Designing a nanobody against a stress-response A/B barrel protein

The target is a stress-response A/B barrel domain-containing protein, or possibly one domain of it.

Target sequence: MMIARWSIEAKFGHKPEVVAEMQRWLREIGSQVGWTPERVRLLNGSIGARESTIQSEVEIADLAELDAVWRKLGSLDAHAAWSRALEPHVVSGTQRWDIFRVIG

Starting nanobody sequence: QVKLQESGGGLVQPGESLTLSCAVSVRLSDLLAVGWYRQAPGKQREMVASILFGGDTLYLDSVKGRFTVSRDNTKNTVKLQMNSLKPEDTAIYYCNALRFRLFQFRQYWGQGTQVTVSS

Predicted complex (target, then binder):
Amino acid sequence: MMIARWSIEAKFGHKPEVVAEMQRWLREIGSQVGWTPERVRLLNGSIGARESTIQSEVEIADLAELDAVWRKLGSLDAHAAWSRALEPHVVSGTQRWDIFRVIG
Amino acid sequence: QVKLQESGGGLVQPGESLTLSCAVSVRLSDLLAVGWYRQAPGKQREMVASILFGGDTLYLDSVKGRFTVSRDNTKNTVKLQMNSLKPEDTAIYYCNALRFRLFQFRQYWGQGTQVTVSS
């Protein structure tokens, strides 16, 4: 069992747009790769974490699931369009993936 | 923009070994995954072995214990050591890379190298 987490920083004043695009991604794209709203948590920084930080977190069975999802997303025109829609609202160079093994 | 060039294919007898090599035109640290796919005549292309950016490996079940994927980050090369080859391993083997950039996932493919295991 593993956790896949994607993180991004919203530009100052653009957080509502980033949150809206992430929610749209779950409705329209996530279902096509098995990452449905029931499986994915969207997180925003509060105390300790920056208010600008937005994260998507999903529990995955293994790295094979992650690899398959990443490759499927690359084939979806809707994902490419979503990426372009998101880009003006986020701080360039701040996206990252972090993968964790569940130990407890 | 990522170029991949395979080498090391050939004709061998069952039980023999081959080493495939792939030269990659970008630093391997810039990629989410690198590895090997194969396609036999009349079949769909399938993943054989892959190395993810953290170093973890994935293998097709039928090659586990026989095939080993490795990378050399200083030479930007990916290798597939294929031991105990069987006729069912006969296929064109493709080097593959997955890049994540500007929120996009892109795959790149080499031209392929033929591996033939005589029956």

The site spans helical target residues from Leu63 to Glu87, strand residues Trp6, Ile8, Trp97 and Arg101, and loop residues Val90 and Gln95. Numbering runs sequentially along each chain, without an antibody scheme, and every swap is in the binder. All structures and binding changes here are computed, with none measured in a laboratory.

1. How do Leu32Trp, Asp56Asn and Phe103Tyr together affect the starting design? Prediction: it probably performs far worse. In CDR1, Trp32 adds target Trp97 to its contact with Trp70. In CDR2, neutral Asn56 loses the salt bridge to target Arg101. In CDR3, Tyr103 hydrogen-bonds to the target's Val91 backbone but leaves Trp6. Lost charge pairing and added bulk are both plausible causes. The starting design stays.

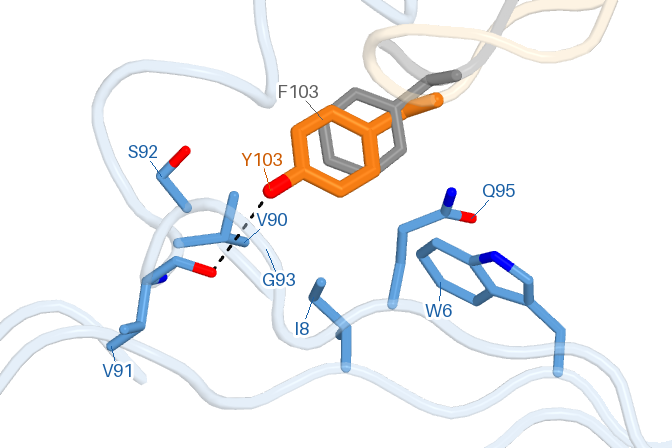
Phe103Tyr is shown near target Trp6, Ile8, Val90 and Gln95, with the old side chain gray, the new one orange and target residues blue. Each close-up shows one of several predicted models, with close polar atoms joined by dashes; the text follows the consensus of the predictions, so the two can differ.

2. Does Leu52Phe weaken binding? Prediction: no, it strengthens it. Leu52 in CDR2 packs against target Leu63, whereas Phe52 also reaches Asp67 and Trp70. The broad ring seems to cover this helix better, even though binder Phe53 loses Trp70 and binder Leu58 loses Leu63. The swap is carried forward.

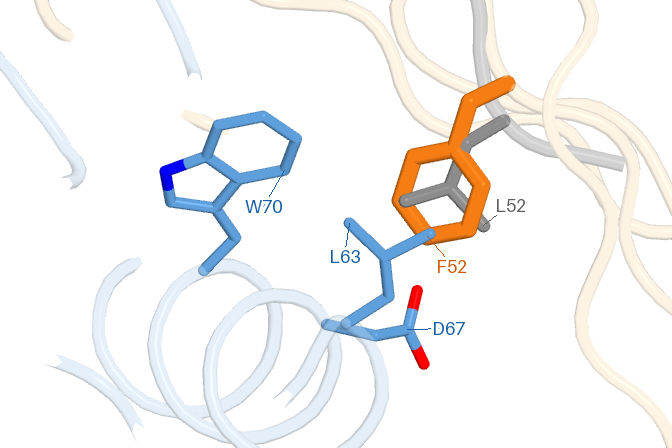
Leu52Phe is shown with target Leu63, Asp67 and Trp70.

3. Does Arg101Leu make the binder bind better? Prediction: no, binding stays about the same. The binder's Arg101, in CDR3, has no steady target contact, and leucine only grazes target Gln95. Neither seems to contribute much, and the swap is not kept.

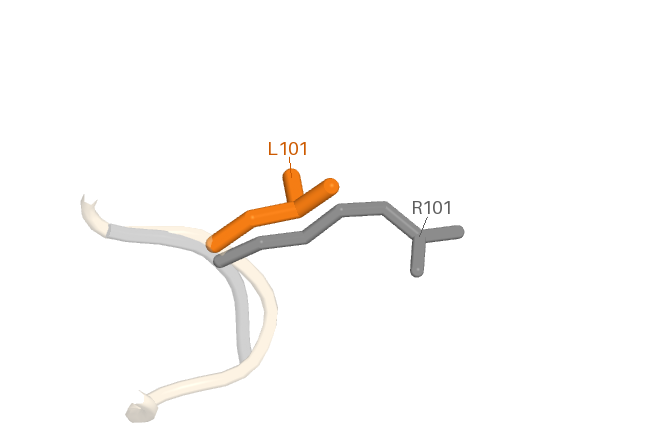
Arg101Leu is shown, with no target residue near enough to draw.

4. After Leu98Phe, how well does the binder bind? Prediction: probably far less well. Both side chains at this CDR3 position pack against target Trp70 and Arg71, though binder Gln107 stops packing on Arg71. The contacts explain little, but a rigid ring may fit poorly where leucine sits comfortably. Leu98 stays.

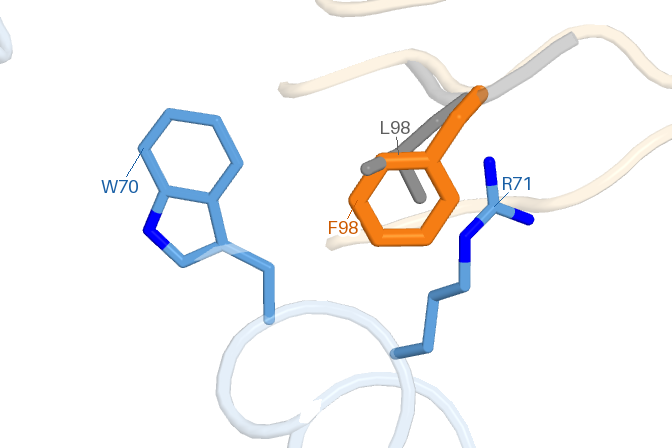
Leu98Phe is shown with target Trp70 and Arg71.

5. How does Gln104His compare with the best design so far? Prediction: it probably falls short. Gln104 in CDR3 lightly touches target Ala80, Ser83 and Arg84, while histidine packs against Ala80 alone. The contacts give no clear reason for the decline. Gln104 stays.

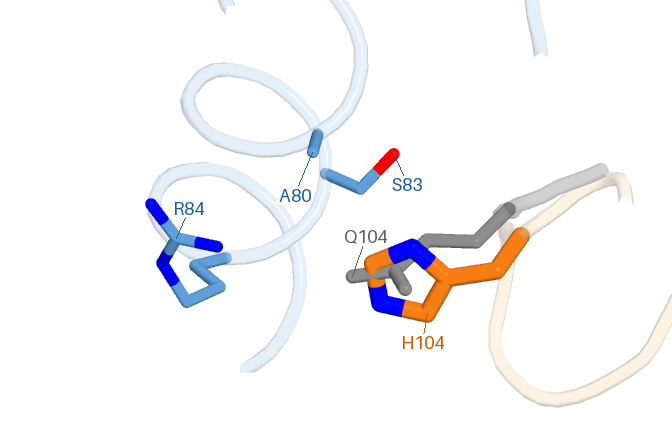
Gln104His is shown with target Ala80, Ser83 and Arg84.

6. Does Phe100Tyr make this a weaker binder? Prediction: no, a stronger one. This CDR3 ring still packs against target Gln95 and Trp97, and it now hydrogen-bonds to Trp6. The added hydroxyl probably supplies a polar anchor at no cost in packing. The swap is carried forward.

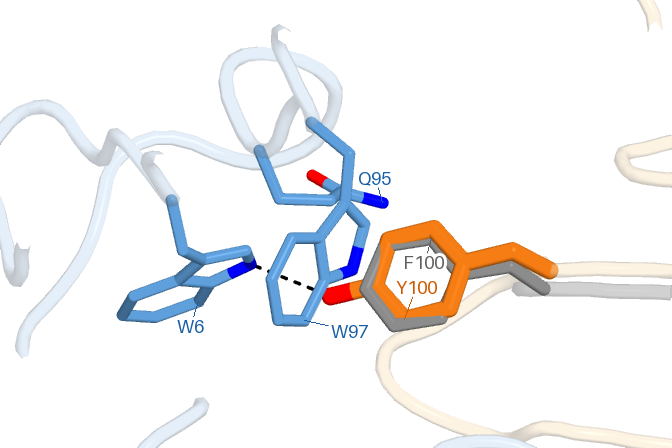
Phe100Tyr is shown with target Trp6, Gln95 and Trp97.

7. Do Leu58Gln, Tyr100Gln and Leu102Val improve binding? Prediction: no, binding is worse. In CDR2, packing on target Ala64 fades to a light touch with Gln58. Gln100 hydrogen-bonds to target Gln95 and Trp97 but gives up the ring's packing and its bond to Trp6. Val102, where leucine only brushed target Gln95, bonds to it through the backbone and packs on Glu87. The new contacts apparently cannot replace those lost, and none of the swaps is kept.

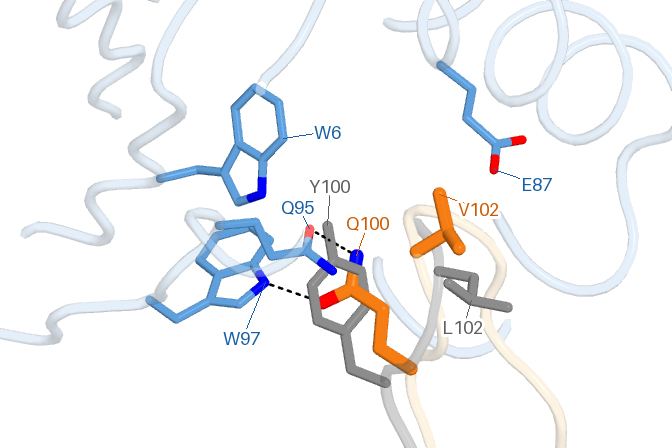
Tyr100Gln and Leu102Val are shown with target Trp6, Glu87, Gln95 and Trp97.

8. With Asp56Met, Phe103Pro and Gln107Asp, how well does the binder bind? Prediction: probably far less well. Met56 reaches target Met2 but loses the Arg101 salt bridge. Phe103 lies against target Trp6, Ile8, Ser83, Glu87, Val90 and Gln95, of which proline keeps only Ser83. Asp107 in CDR3 trades hydrogen bonding and packing on target Arg71 for a salt bridge. Emptying the pocket around binder position 103 may be costly, though no swap is isolated. All are dropped.

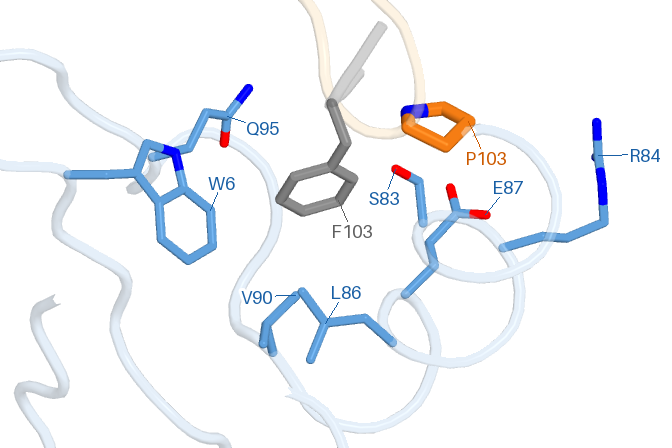
Phe103Pro is shown with target Trp6, Ser83, Glu87, Val90 and Gln95.

9. What do Leu98Val, Tyr100Trp and Gln107Leu do relative to the best design so far? Prediction: the result probably performs far worse. The shorter Val98 loses target Trp70. Trp100 packs more widely, reaching target Arg96, but lacks the hydrogen bond to Trp6. Leu107 still packs on target Arg71 but has no polar group to bond with it. Any of these losses could matter, and the swaps are dropped.

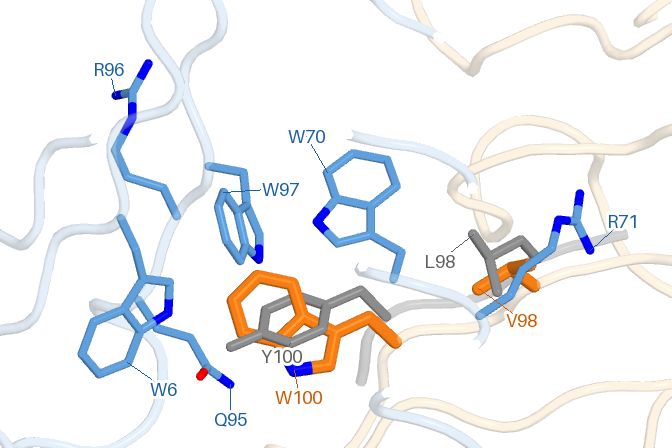
Tyr100Trp and Leu98Val are shown with target Trp6, Trp70, Arg71, Gln95 and Trp97.

10. Is binding weaker with Ser50Trp? Prediction: yes, far weaker. Ser50 in CDR2 has no steady target contact, and tryptophan merely skims target Asp67 and Arg71. That does not explain so large a drop, although the bulky ring might crowd its binder neighbours. Ser50 stays.

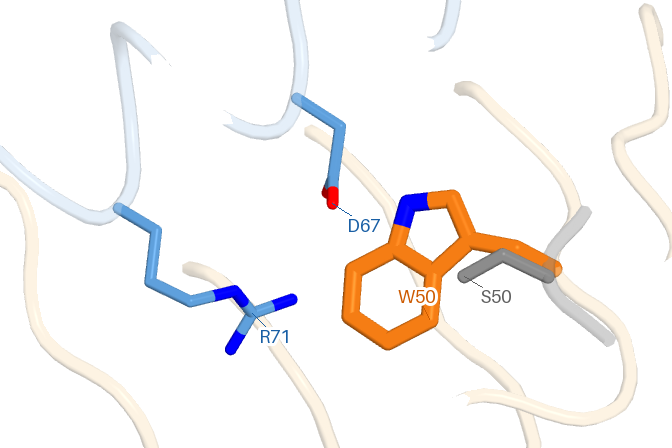
Ser50Trp is shown with target Asp67 and Arg71.

11. Does Phe53Leu help binding? Prediction: no, binding is about the same. By now Phe53 in CDR2 only brushes target Trp97, and leucine makes no steady contact. The ring appears dispensable, but the swap is not kept.

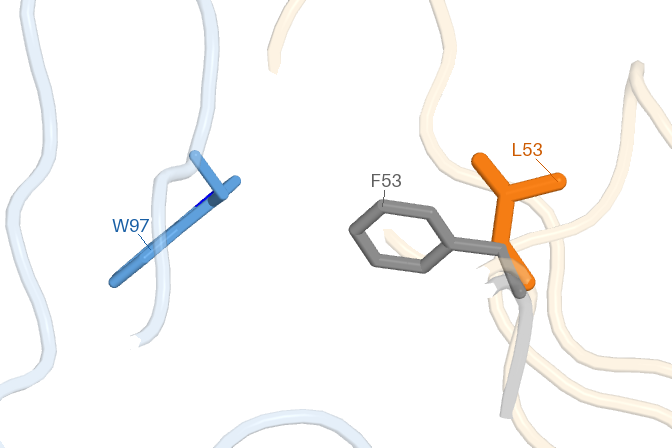
Phe53Leu is shown with target Trp97.

12. After Leu32Gly, Asp56Glu and Thr57Val, how does binding fare? Prediction: probably far worse. Glycine removes the side chain that packs on target Trp70. Glu56 preserves both the Arg101 salt bridge and the Leu63 contact on the target, while Val57 in CDR2 loses a faint touch on Leu63. Uncovering Trp70 and loosening CDR1 is a plausible but unproven cause. The swaps are dropped.

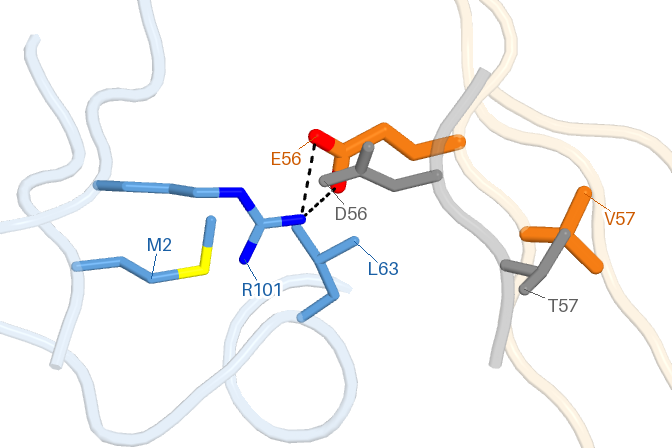
Asp56Glu and Thr57Val are shown with target Met2, Leu63 and Arg101.

13. How do Leu98Ile, Tyr100Gly and Phe103Tyr measure up against the best design so far? Prediction: they probably fall far short. Ile98 keeps target Trp70 and Arg71. Gly100 loses target Trp6 and Trp97 and scarcely meets Gln95, and Tyr103 again leaves Trp6. Stripping contacts from these tryptophans probably hurts, though isoleucine's different branching may too. None is kept.

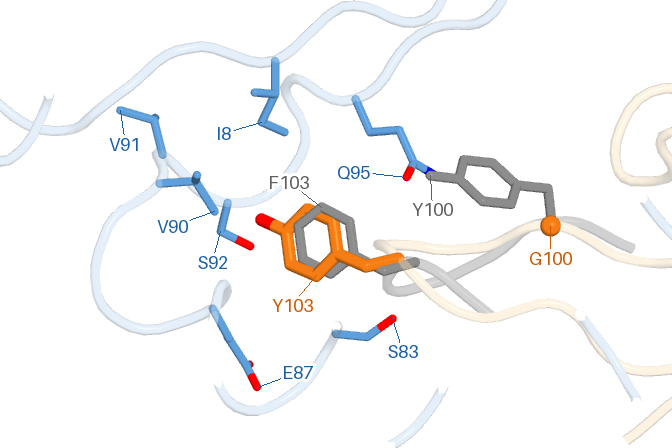
Phe103Tyr and Tyr100Gly are shown with target Ile8, Glu87, Val90 and Gln95.

14. Do Asp56Glu, Leu58Asn and Leu98Arg weaken binding? Prediction: yes, greatly. The complex cannot be placed reliably, so the new contacts are unknown. The original residues meet target Leu63 and Arg101 (Asp56), Ala64 (Leu58), and Trp70 and Arg71 (Leu98). A positive charge beside target Arg71 could be repulsive, but that is conjecture. The swaps are dropped.

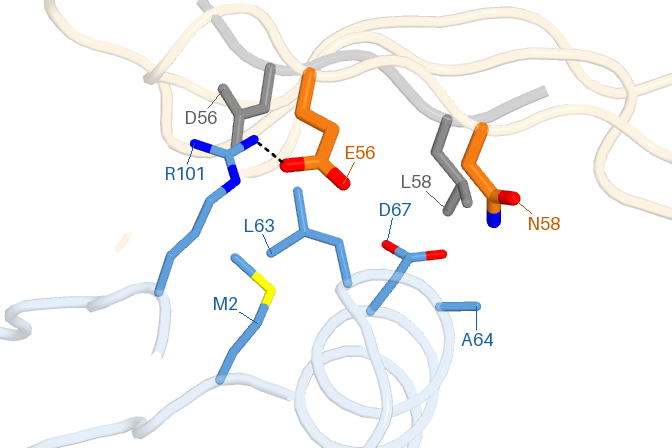
Asp56Glu and Leu58Asn are shown with target Leu63, Ala64, Asp67 and Arg101.

15. Does Phe103Trp give better binding? Prediction: no, it binds worse. Tryptophan keeps the backbone hydrogen bonds to target His79 and Ser83 and adds a bond to Gln95, but stops packing on Trp6, Ile8 and Ser83. The larger ring may be unable to settle into the pocket. Phe103 stays.

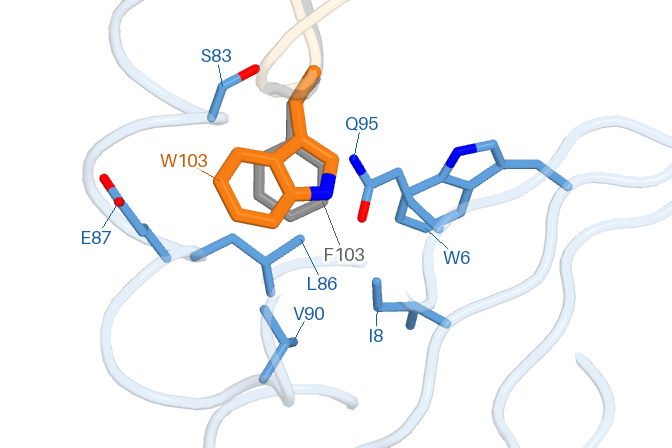
Phe103Trp is shown with target Trp6, Ile8, Ser83, Glu87 and Gln95.

16. With Leu98Val alone, how well does the binder bind? Prediction: probably far less well. Valine keeps target Arg71 but no longer reaches Trp70. This swap could account for the drop in step 9 by itself. Since the larger phenylalanine also fares badly, the position seems to need leucine's particular length and shape. Leu98 stays.

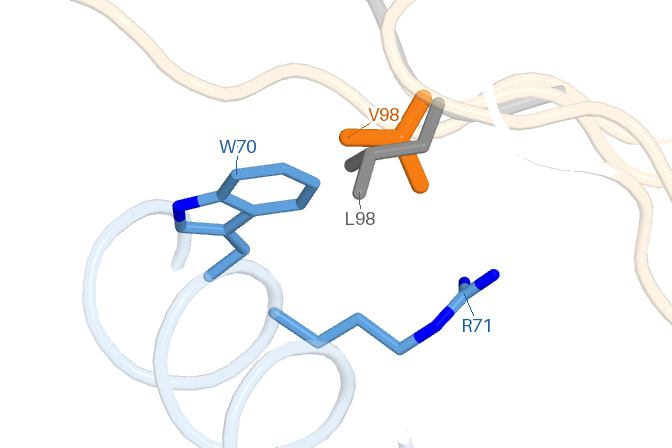
Leu98Val is shown with target Trp70 and Arg71.

17. How do Ala33Thr, Phe53Asn and Phe103Leu compare with the best design so far? Prediction: together they probably outperform it. In CDR1, Thr33 turns alanine's slight contact with target Arg71 into a hydrogen bond. Asn53 has no steady contact, consistent with step 11. Leu103 leaves target Trp6, Ile8, Val90 and His79 but keeps Ser83, Glu87 and Gln95 and gains Leu86. The new bond or leucine's fit along the helix may help, but their effects cannot be separated. All three swaps are kept.

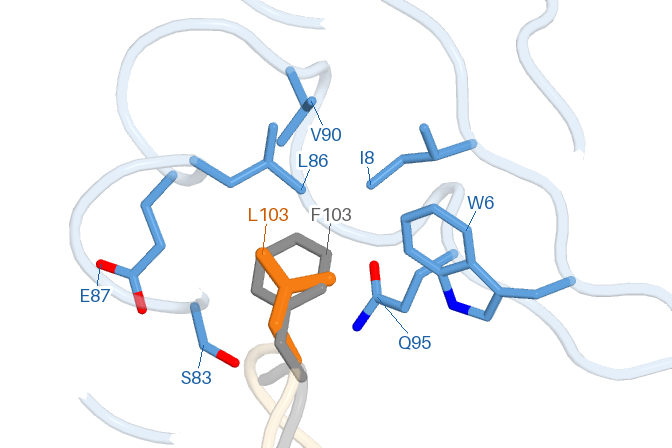
Phe103Leu is shown with target Trp6, Ser83, Leu86, Glu87 and Gln95.

The best design overall carries Ala33Thr, Leu52Phe, Phe53Asn, Phe100Tyr and Phe103Leu. It is predicted to bind far better than the start, with a confidently modelled interface.

Final sequence: QVKLQESGGGLVQPGESLTLSCAVSVRLSDLLTVGWYRQAPGKQREMVASIFNGGDTLYLDSVKGRFTVSRDNTKNTVKLQMNSLKPEDTAIYYCNALRYRLLQFRQYWGQGTQVTVSS

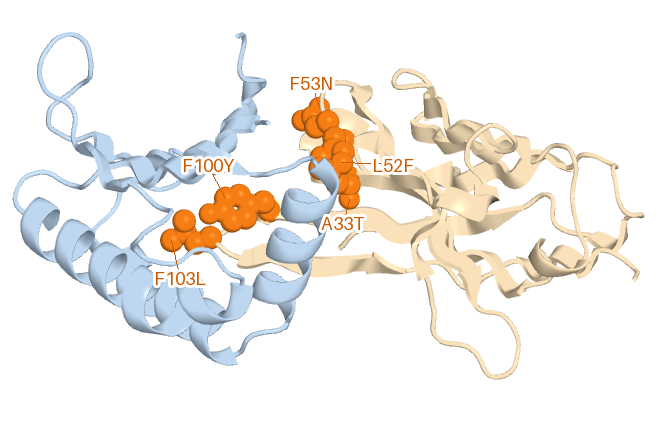
The whole final complex is shown with the target pale blue, the binder pale orange and the side chains that differ from the start as orange spheres.

The predictions favor nonpolar cover for target Trp70, from binder Leu32, Phe52, Leu98 and Phe105, and hydrogen-bonding partners for target Arg71, from binder Thr33, Tyr37, Asn96 and Gln107. Single swaps give the clearest support to phenylalanine at binder position 52, leucine at 98 and tyrosine at 100, whose ring packs while its hydroxyl can bond to target Trp6. Position 103 appears to suit a nonpolar side chain such as leucine or phenylalanine. Binder Asp56 pairs with target Arg101, though its value is never tested alone, while binder positions 53 and 101 look tolerant.

The predictions argue against tryptophan at binder positions 50 and 103, valine or phenylalanine at 98, and histidine at 104. Combinations that strip away nonpolar packing also fare poorly, even when they add hydrogen bonds or a salt bridge.